Q: How does a small helical binder cover a surface where greasy side chains, exposed backbone and charges of both signs lie close together? That is the problem posed by this site on a bacterial pyridoxamine 5'-phosphate oxidase N-terminal domain-containing protein.

The target is: MDNLQQRILDIIHKPQLAALATVTEKNNPWVRYVVTVGDGNLTLRCASFVESRKVSQITNNPNVHLTCGVSNLQEMHPYLQIQGQARVATDEVERHAFWNDMLASTFTGPDDPKYCVIVIEPYRIEYCTQGSDEPEVWTK

The starting minibinder, 67 residues long, is: QPLTPRQRELRELFLMFLVAFVDQLKDLPGREDGWRNLTPERKRQRFEQAFAVYERMLAEVRREEAQ

In silico complex, binder last:
């Protein structure tokens, strides 16, 4: 049991190209790629433009879903299905804490007014392995 | 020259940010700098800026590995 949280952390502690699903104001799914990094409490973070559709959608409906862990077609397992609630952090503390040098490819710096951090708190994660009909389930 | 493990990790990170960068721009409805409003020249300029960041970080990794 304690092992499952560690196996999830082993995936998310490194940057992951994740598919992030949000809910539109018309209650339809909308999905895009983001780069997420998870912390020791399994909280996920990614950078975003403040004026993006996903920021508007999360502000209106915090329910999100992510899938990640696939690195290539030969290594498609293990992978994660993550259910959570997201919030948009625009404060200096979150921006500076999350900042890393690769973000300079997109933003001018941690104080760029276009830059915010999406903070995702999972409440249910499925750990999907090859050869099993059922995922292992982590719950908050 | 083959990439070291740290250099390969950096390359993968750069590629992830390139994919996410395009999606970030597509997710900016109505903005002047959104995907639909970028000329091919502006798209190239943005890629070159991102690549320059990668090159600086790669040079730093190489210096650290050379000790």
């Amino acid at each position: 049991m304690d092992n499952l949280q560690q196996r999830i952390l082993d995936i998310i502690h490194k940057p992951q190209l994740a598919a992030l699903a949000t809910v539109t104001e018309k209650n339809n799914p909308w999905v895009r790629y983001v780069v997420t990094v998870g912390d020791g409490n399994l909280t996920l973070r990614c950078a975003s433009f403040v004026e993006s559709r996903k920021v508007s959608q999360i502000t209106n409906n915090p329910n999100v879903h992510l899938t990640c862990g696939v690195s290539n077609l030969q290594e498609m397992h293990p992978y994660l299905q993550i259910q959570g609630q997201a919030r948009v952090a625009t404060d200096e503390v979150e921006r500076h804490a999350f900042w890393n040098d690769m973000l300079a490819s997109t933003f001018t710096g941690p104080d760029d007014p276009k830059y915010c951090v999406i903070v995702i708190e999972p409440y249910r994660i499925e750990y999907c392995t090859q050869g099993s009909d059922e995922p292992e389930v982590w719950t908050k | 020259q083959p990439l070291t493990p740290r250099q390969r990790e950096l390359r993968e990170l750069f590629l992830m940010f390139l994919v996410a960068f395009v999606d970030q721009l597509k997710d900016l409805p109505g903005r002047e700098d959104g995907w639909r409003n970028l000329t091919p020249e502006r798209k190239r300029q943005r890629f070159e800026q991102a690549f320059a960041v990668y090159e600086r970080m790669l040079a730093e990794v190489r210096r650290e590995e050379a000790q």

A: It has to bury the greasy parts while finding partners for the polar groups it shields from water. All structures and outcomes here are computed rather than measured, so real binding may differ.

Q: Take the starting design as the current lead, to be replaced only by a better candidate. Would Gln24Tyr/Ala50Ser hurt how it sticks to the target?

A: No, the prediction is no real effect. In the binder's first helix, Gln24 touches target Phe49 and hydrogen-bonds to Lys54 and the Ala47 backbone. Tyrosine trades the Lys54 bond for contact with target Val34, perhaps an even exchange. On the second helix, Ser50 only grazes target Ser105, where alanine rests against it.

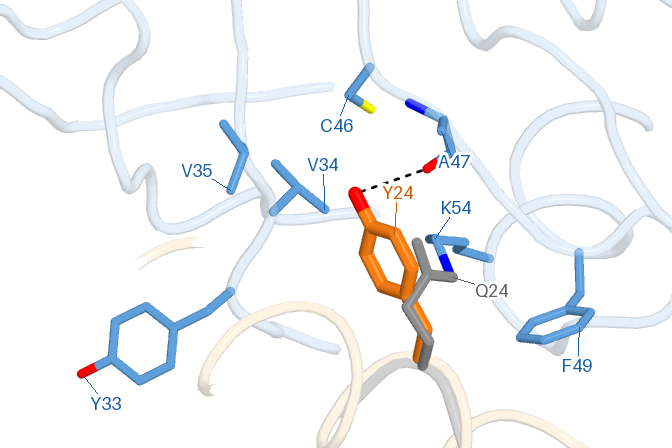
Gln24Tyr, with the old side chain gray, the new one orange, and target residues including Val34, Ala47, Phe49 and Lys54 blue. Dashes in these pictures mark polar contacts in a single prediction; a bond that most other predictions lack is treated as absent in the text.

Q: Where does Leu28Met land relative to the current lead?

A: On par, as modelled. At the end of the first helix, either side chain lies against target Phe49, Glu51 and Ser52, so one hydrophobic residue seems to stand in for the other. Binder Gln24 adds a hydrogen bond to the Phe49 backbone without evident benefit.

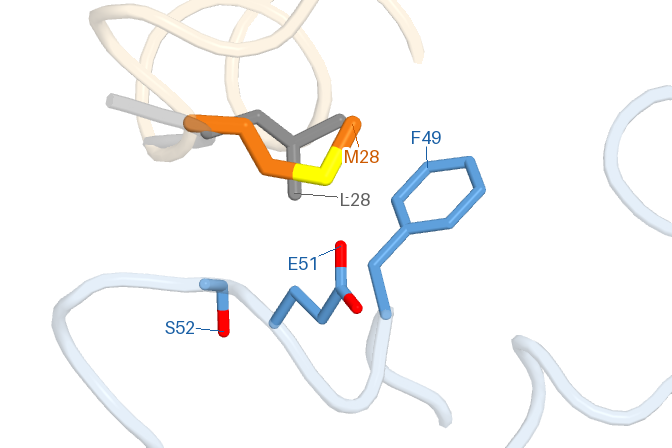
Leu28Met beside target Phe49, Glu51 and Ser52.

Q: Is Asp23Lys beneficial, detrimental or neutral?

A: Detrimental, by prediction. Asp23, in the first helix, leans on target Tyr33 and hydrogen-bonds to its backbone. The lysine candidate cannot be placed reliably, so its contacts are unknown. A long positive side chain may be unwelcome near target Arg32.

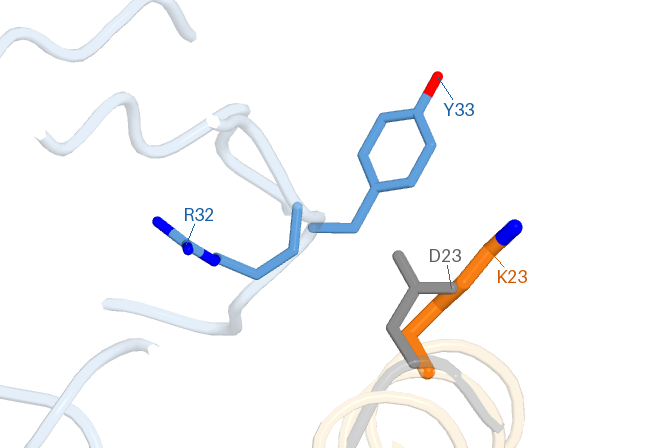
Asp23Lys with target Arg32 and Tyr33.

Q: Would Asp33Gln/Met57Val weaken binding?

A: Yes, it's predicted to. The binder's loop residue Asp33 forms a salt bridge with target Lys114, and Met57 in the second helix meets target Asp101 and Met102. Glutamine removes the charge and valine shortens the reach, but the new pose is uncertain and neither mutation can be singled out.

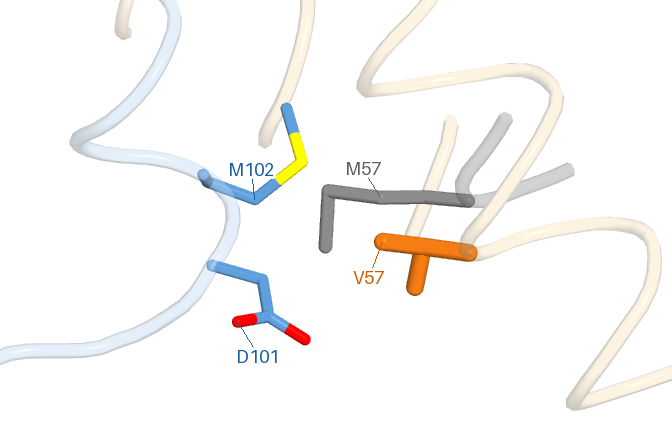
Met57Val near target Asp101 and Met102.

Q: How does Phe14Val compare with the current lead?

A: It is expected to fall below it. Phe14 sets its ring against target Met102 from the first helix. No dependable pose emerges with valine, though a small, beta-branched residue plausibly fills less space and suits a helix less well.

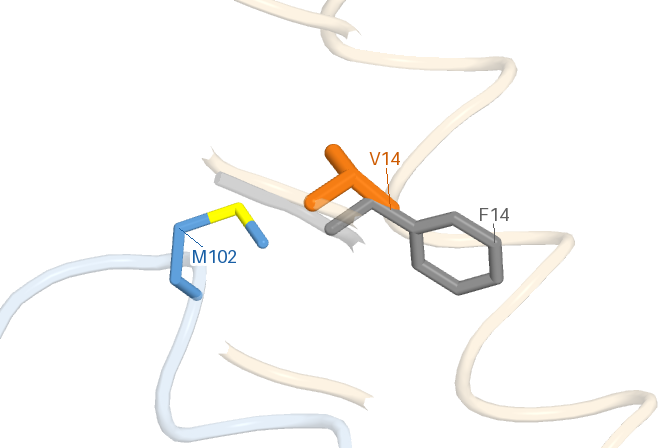
Phe14Val next to target Met102.

Q: Which label fits Gln24Ile/Lys26Arg?

A: Neutral, in the prediction. Isoleucine keeps the contact with target Phe49 but gives up glutamine's hydrogen bonds, and binder Ala50 leaves target Ser105. Position 26, in the first helix, bonds to target Arg53 through its backbone, which arginine does too. The bonds made by Gln24 appear dispensable in this pairing.

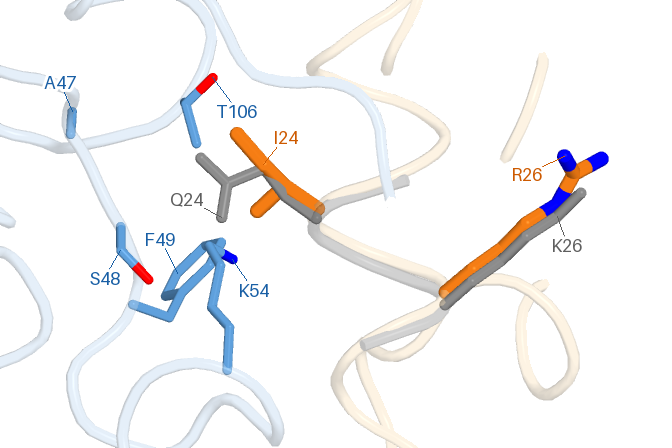
Gln24Ile/Lys26Arg, with target residues including Ala47, Phe49 and Lys54.

Q: Would Phe21Met hurt the binder's hold?

A: No, it's actually predicted to help, and this candidate becomes the current lead. Both side chains reach target Thr106 from the first helix. On the second helix, Gln49 gains a hydrogen bond to the backbone of target Ala104, while Val53 loses touch with target Ser105. Flexible methionine may let that helix settle differently.

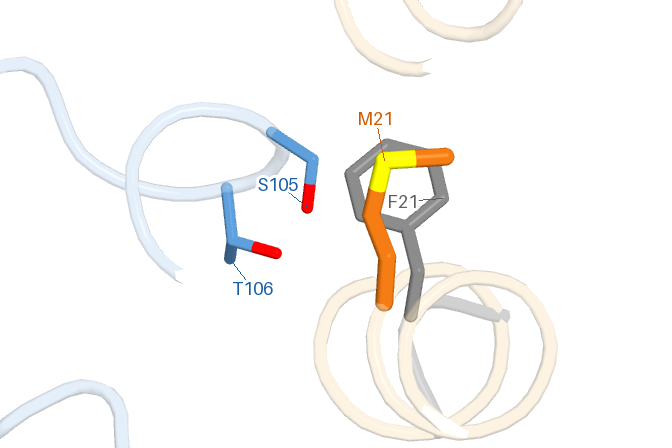
Phe21Met with target Ser105 and Thr106.

Q: Where does Lys26Arg/Arg46Trp land?

A: Far below the current lead, as computed. In the lead, Arg46 of the second helix hydrogen-bonds to the backbone of target Thr106; tryptophan only brushes Ser105 and Thr106. Binder position 26 loses its bond to target Arg53, and Leu28 parts from target Glu51, though Ala20 gains contact with target Val34. Lys26Arg is tolerated in the earlier pair, which casts suspicion on tryptophan without isolating it.

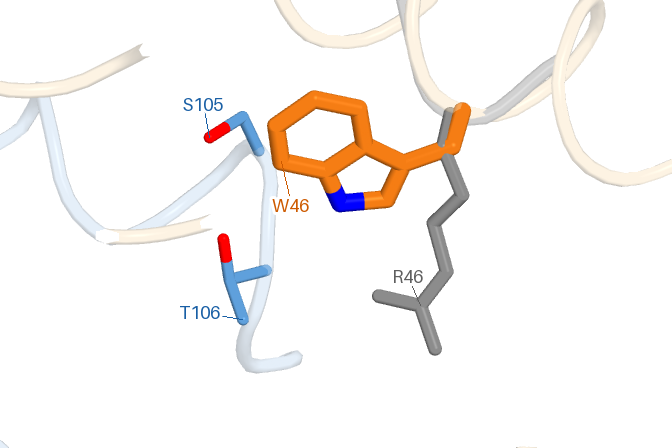
Arg46Trp beside target Ser105 and Thr106.

Q: How would you label Asp33Asn/Arg46Lys?

A: Detrimental, according to the model. Uncharged Asn33 loses the salt bridge to target Lys114, and Lys46 finds no lasting partner in place of target Thr106. Binder Leu28, Pro29 and Arg31 also shed interactions, although Met21 picks up target Ser105. Both mutations look conservative, yet each removes a polar link, and their effects cannot be separated.

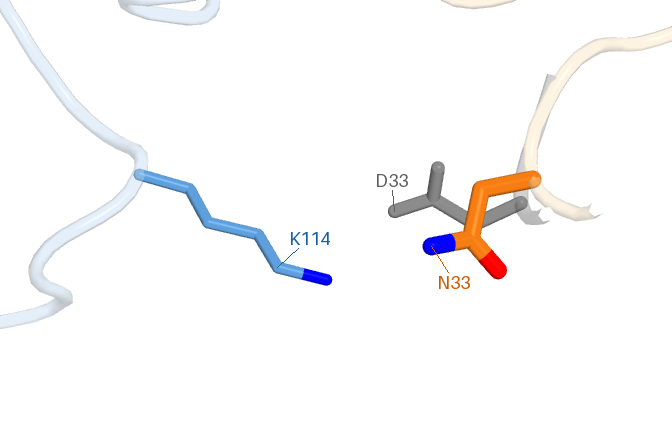
Asp33Asn with target Lys114.

Q: Would Phe14Tyr do any harm?

A: No, little change is expected. Tyrosine makes only glancing contact with target Met102, less than phenylalanine does. Taken with the valine result, this suggests that a large ring matters here more than that particular contact. Phe14 stays.

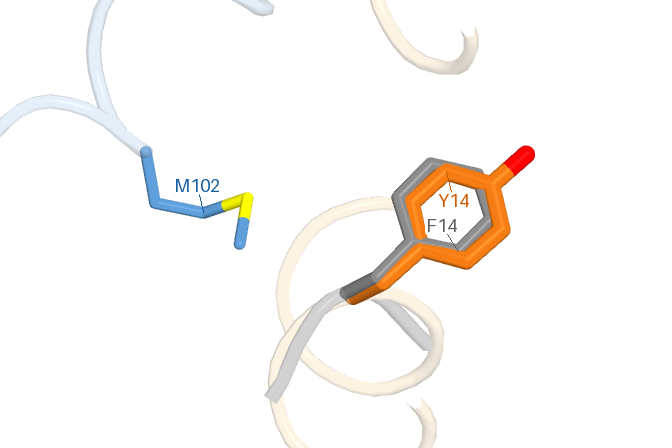
Phe14Tyr near target Met102.

Q: Where does Asp27Trp stand against the current lead?

A: Far below it, in the prediction. Near the end of the first helix, Asp27 forms salt bridges with target Arg53 and Lys54 and hydrogen-bonds to their backbone. Tryptophan merely rests against Arg53, and binder Val19, Asp23 and Gln24 lose interactions too. The small carboxylate appears to anchor the helix at this positive patch.

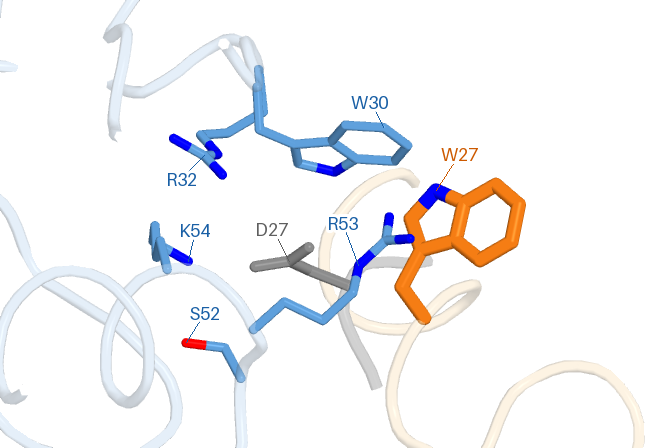
Asp27Trp among target Trp30, Arg32, Ser52, Arg53 and Lys54.

Q: Is Pro29Gly beneficial, detrimental or neutral?

A: Beneficial, as modelled, so it joins Met21 in the current lead. Glycine gives up most of this loop proline's contact with target Arg53, and binder Leu28 leaves target Ser52. However, Asp27 gains a salt bridge with target Arg32 and nestles against Lys54. A more flexible loop may let the aspartate seat better.

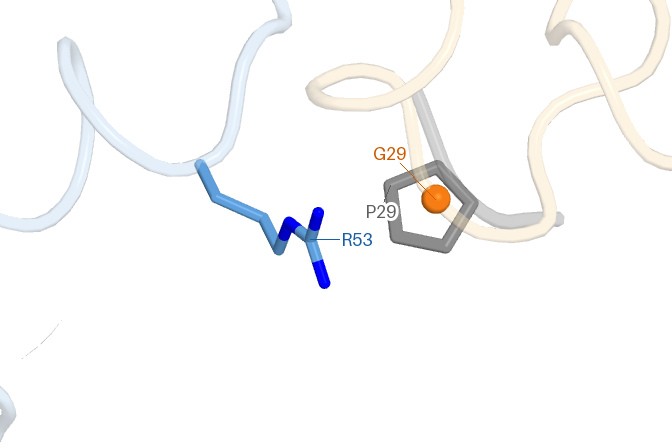
Pro29Gly beside target Arg53.

Q: Would Arg31Glu hurt binding?

A: Yes, it's predicted to hurt. Arg31, in the binder's loop, forms a salt bridge with target Glu51. Glutamate still touches that residue but puts negative beside negative, probably turning attraction into repulsion.

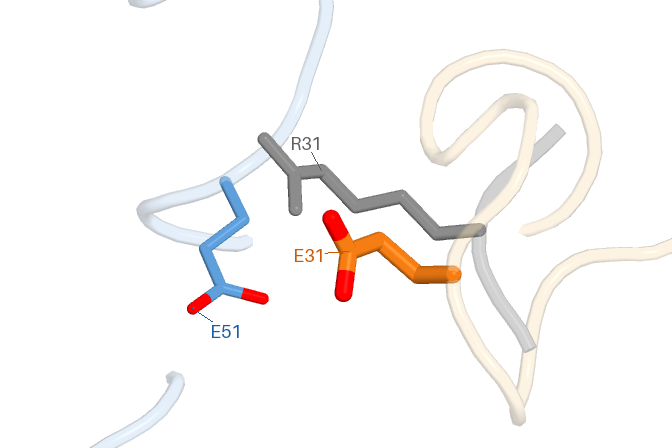
Arg31Glu with target Glu51.

Q: Where does the Met57Leu candidate land?

A: Level with the current lead, by prediction. Leucine preserves the contacts with target Asp101 and Met102, although binder Val53 slips off Met102. A similarly sized hydrophobic residue seems sufficient, but with no gain Met57 remains.

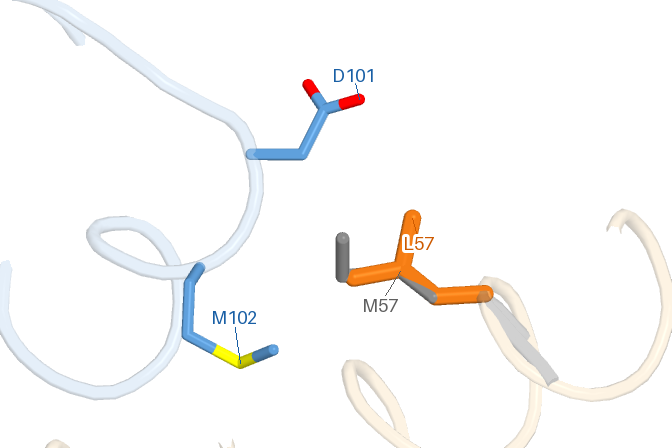
Met57Leu next to target Asp101 and Met102.

Q: What label does Gln24Trp get?

A: Strongly detrimental, as computed. Tryptophan touches target Ala47, Phe49, Leu103, Thr106 and Phe107, but loses the hydrogen bonds to Ala47 and Lys54. The isoleucine candidate also lacks those bonds and holds level, so their loss is an incomplete explanation. The broad double ring may fit awkwardly despite touching more of the target.

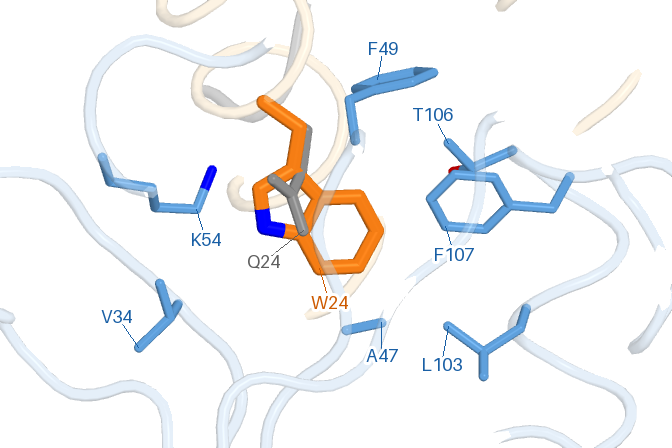
Gln24Trp amid target residues including Ala47, Phe49, Leu103, Thr106 and Phe107.

Q: Would Phe17Tyr/Asp23Ser loosen the binder's grip?

A: No, it's expected to help, and both mutations enter the current lead. Tyr17, in the first helix, keeps the ring's contacts with target Val35, Met102 and Leu103 and adds a hydrogen bond to Asn100. Ser23 retains aspartate's interactions with target Tyr33. Elsewhere, binder Leu10 reaches target Met102, Met16 leaves target Pro15, and Asp27 drops a bond to the Arg53 backbone. The tyrosine hydroxyl is a plausible contributor, but credit belongs to the pair.

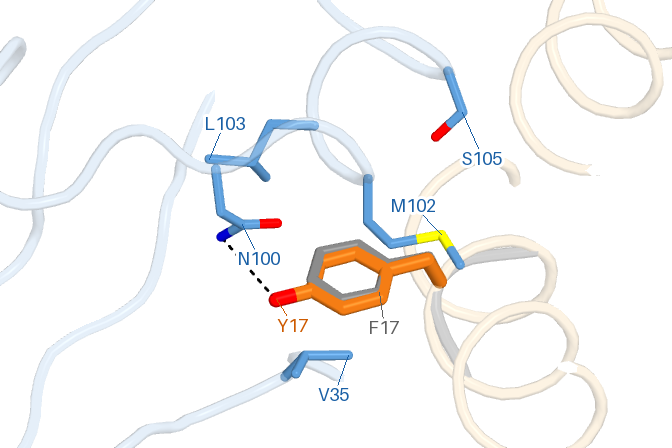
Phe17Tyr with target Val35, Asn100, Met102, Leu103 and Ser105.

Q: How does Gln24Asn/Met57Leu rank against that lead?

A: On par, in the model, so neither is kept. The shorter Asn24 still reaches target Phe49 and Lys54 but misses the Ala47 backbone, while Leu57 again covers target Asp101 and Met102. Added contacts from binder Met16 to target Pro15 and from Met21 to target Ser105 may compensate.

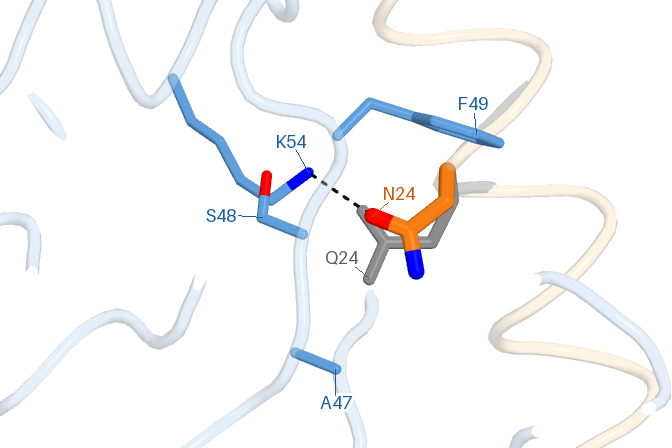
Gln24Asn near target Ala47, Ser48, Phe49 and Lys54.

Q: Would you call Leu28Gln beneficial, detrimental or neutral?

A: Detrimental, by a large predicted margin. In the current lead, leucine spans target Phe49, Glu51 and Ser52. Glutamine keeps only Phe49, and binder Arg31 loses a hydrogen bond to the Glu51 backbone. Since methionine is tolerated, this position seems to need a nonpolar side chain.

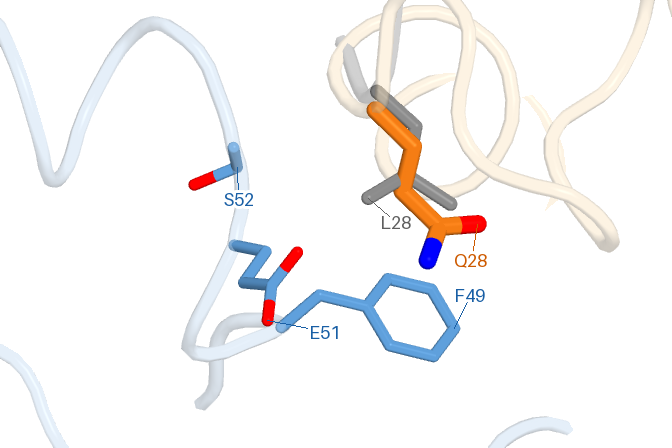
Leu28Gln with target Phe49, Glu51 and Ser52.

Q: Would Leu25Gln hurt how the binder sticks?

A: Yes, weaker binding is predicted. Both residues touch target Phe49 from the first helix, but an amide is probably a poorer cover for that ring. Binder Arg46 also loses its bond to the backbone of target Thr106.

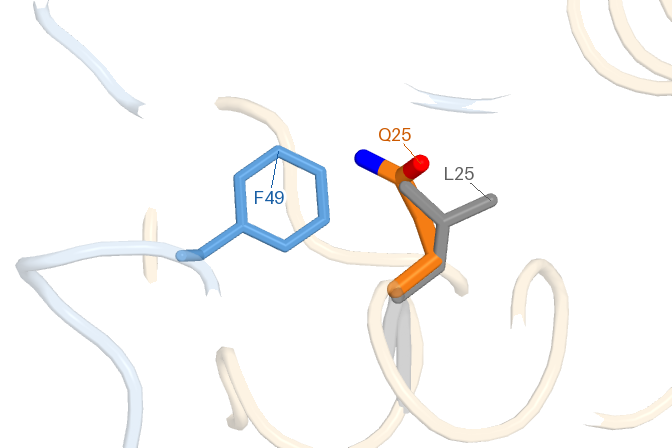
Leu25Gln beside target Phe49.

Q: Which candidate is best overall?

A: The one carrying Phe17Tyr/Phe21Met/Asp23Ser/Pro29Gly. It is predicted to be far better than the start, and its interface is modelled with confidence.

Its sequence is: QPLTPRQRELRELFLMYLVAMVSQLKDLGGREDGWRNLTPERKRQRFEQAFAVYERMLAEVRREEAQ

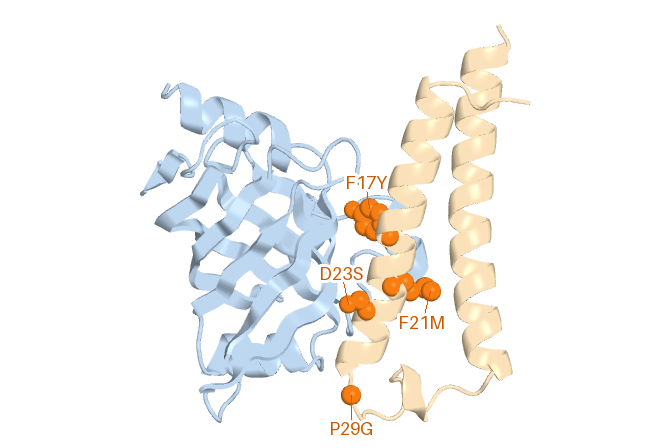
The whole final complex, with the target pale blue, the binder pale orange and the side chains that differ from the start as orange spheres.

Q: What does this target want from a binder, then?

A: The predictions favor a helix that combines a charged anchor with hydrophobic cover. Binder Asp27 supplies the anchor, facing target Arg32, Arg53 and Lys54. Nonpolar side chains at binder positions 25 and 28 cover target Phe49, while aromatic rings at 14 and 17 sit by target Met102. Tyr17 is favored together with Ser23, as are methionine at 21 and glycine at 29. Around these, the binder does best keeping Arg31 for target Glu51 and, on evidence from paired mutations only, Asp33 for target Lys114 and Arg46 for the Thr106 backbone.

Binder position 24 accepts several replacements in the pairs tried, and 57 accepts leucine. The predictions argue against tryptophan at 24 or 27, glutamine at 25 or 28, valine at 14, lysine at 23 and glutamate at 31.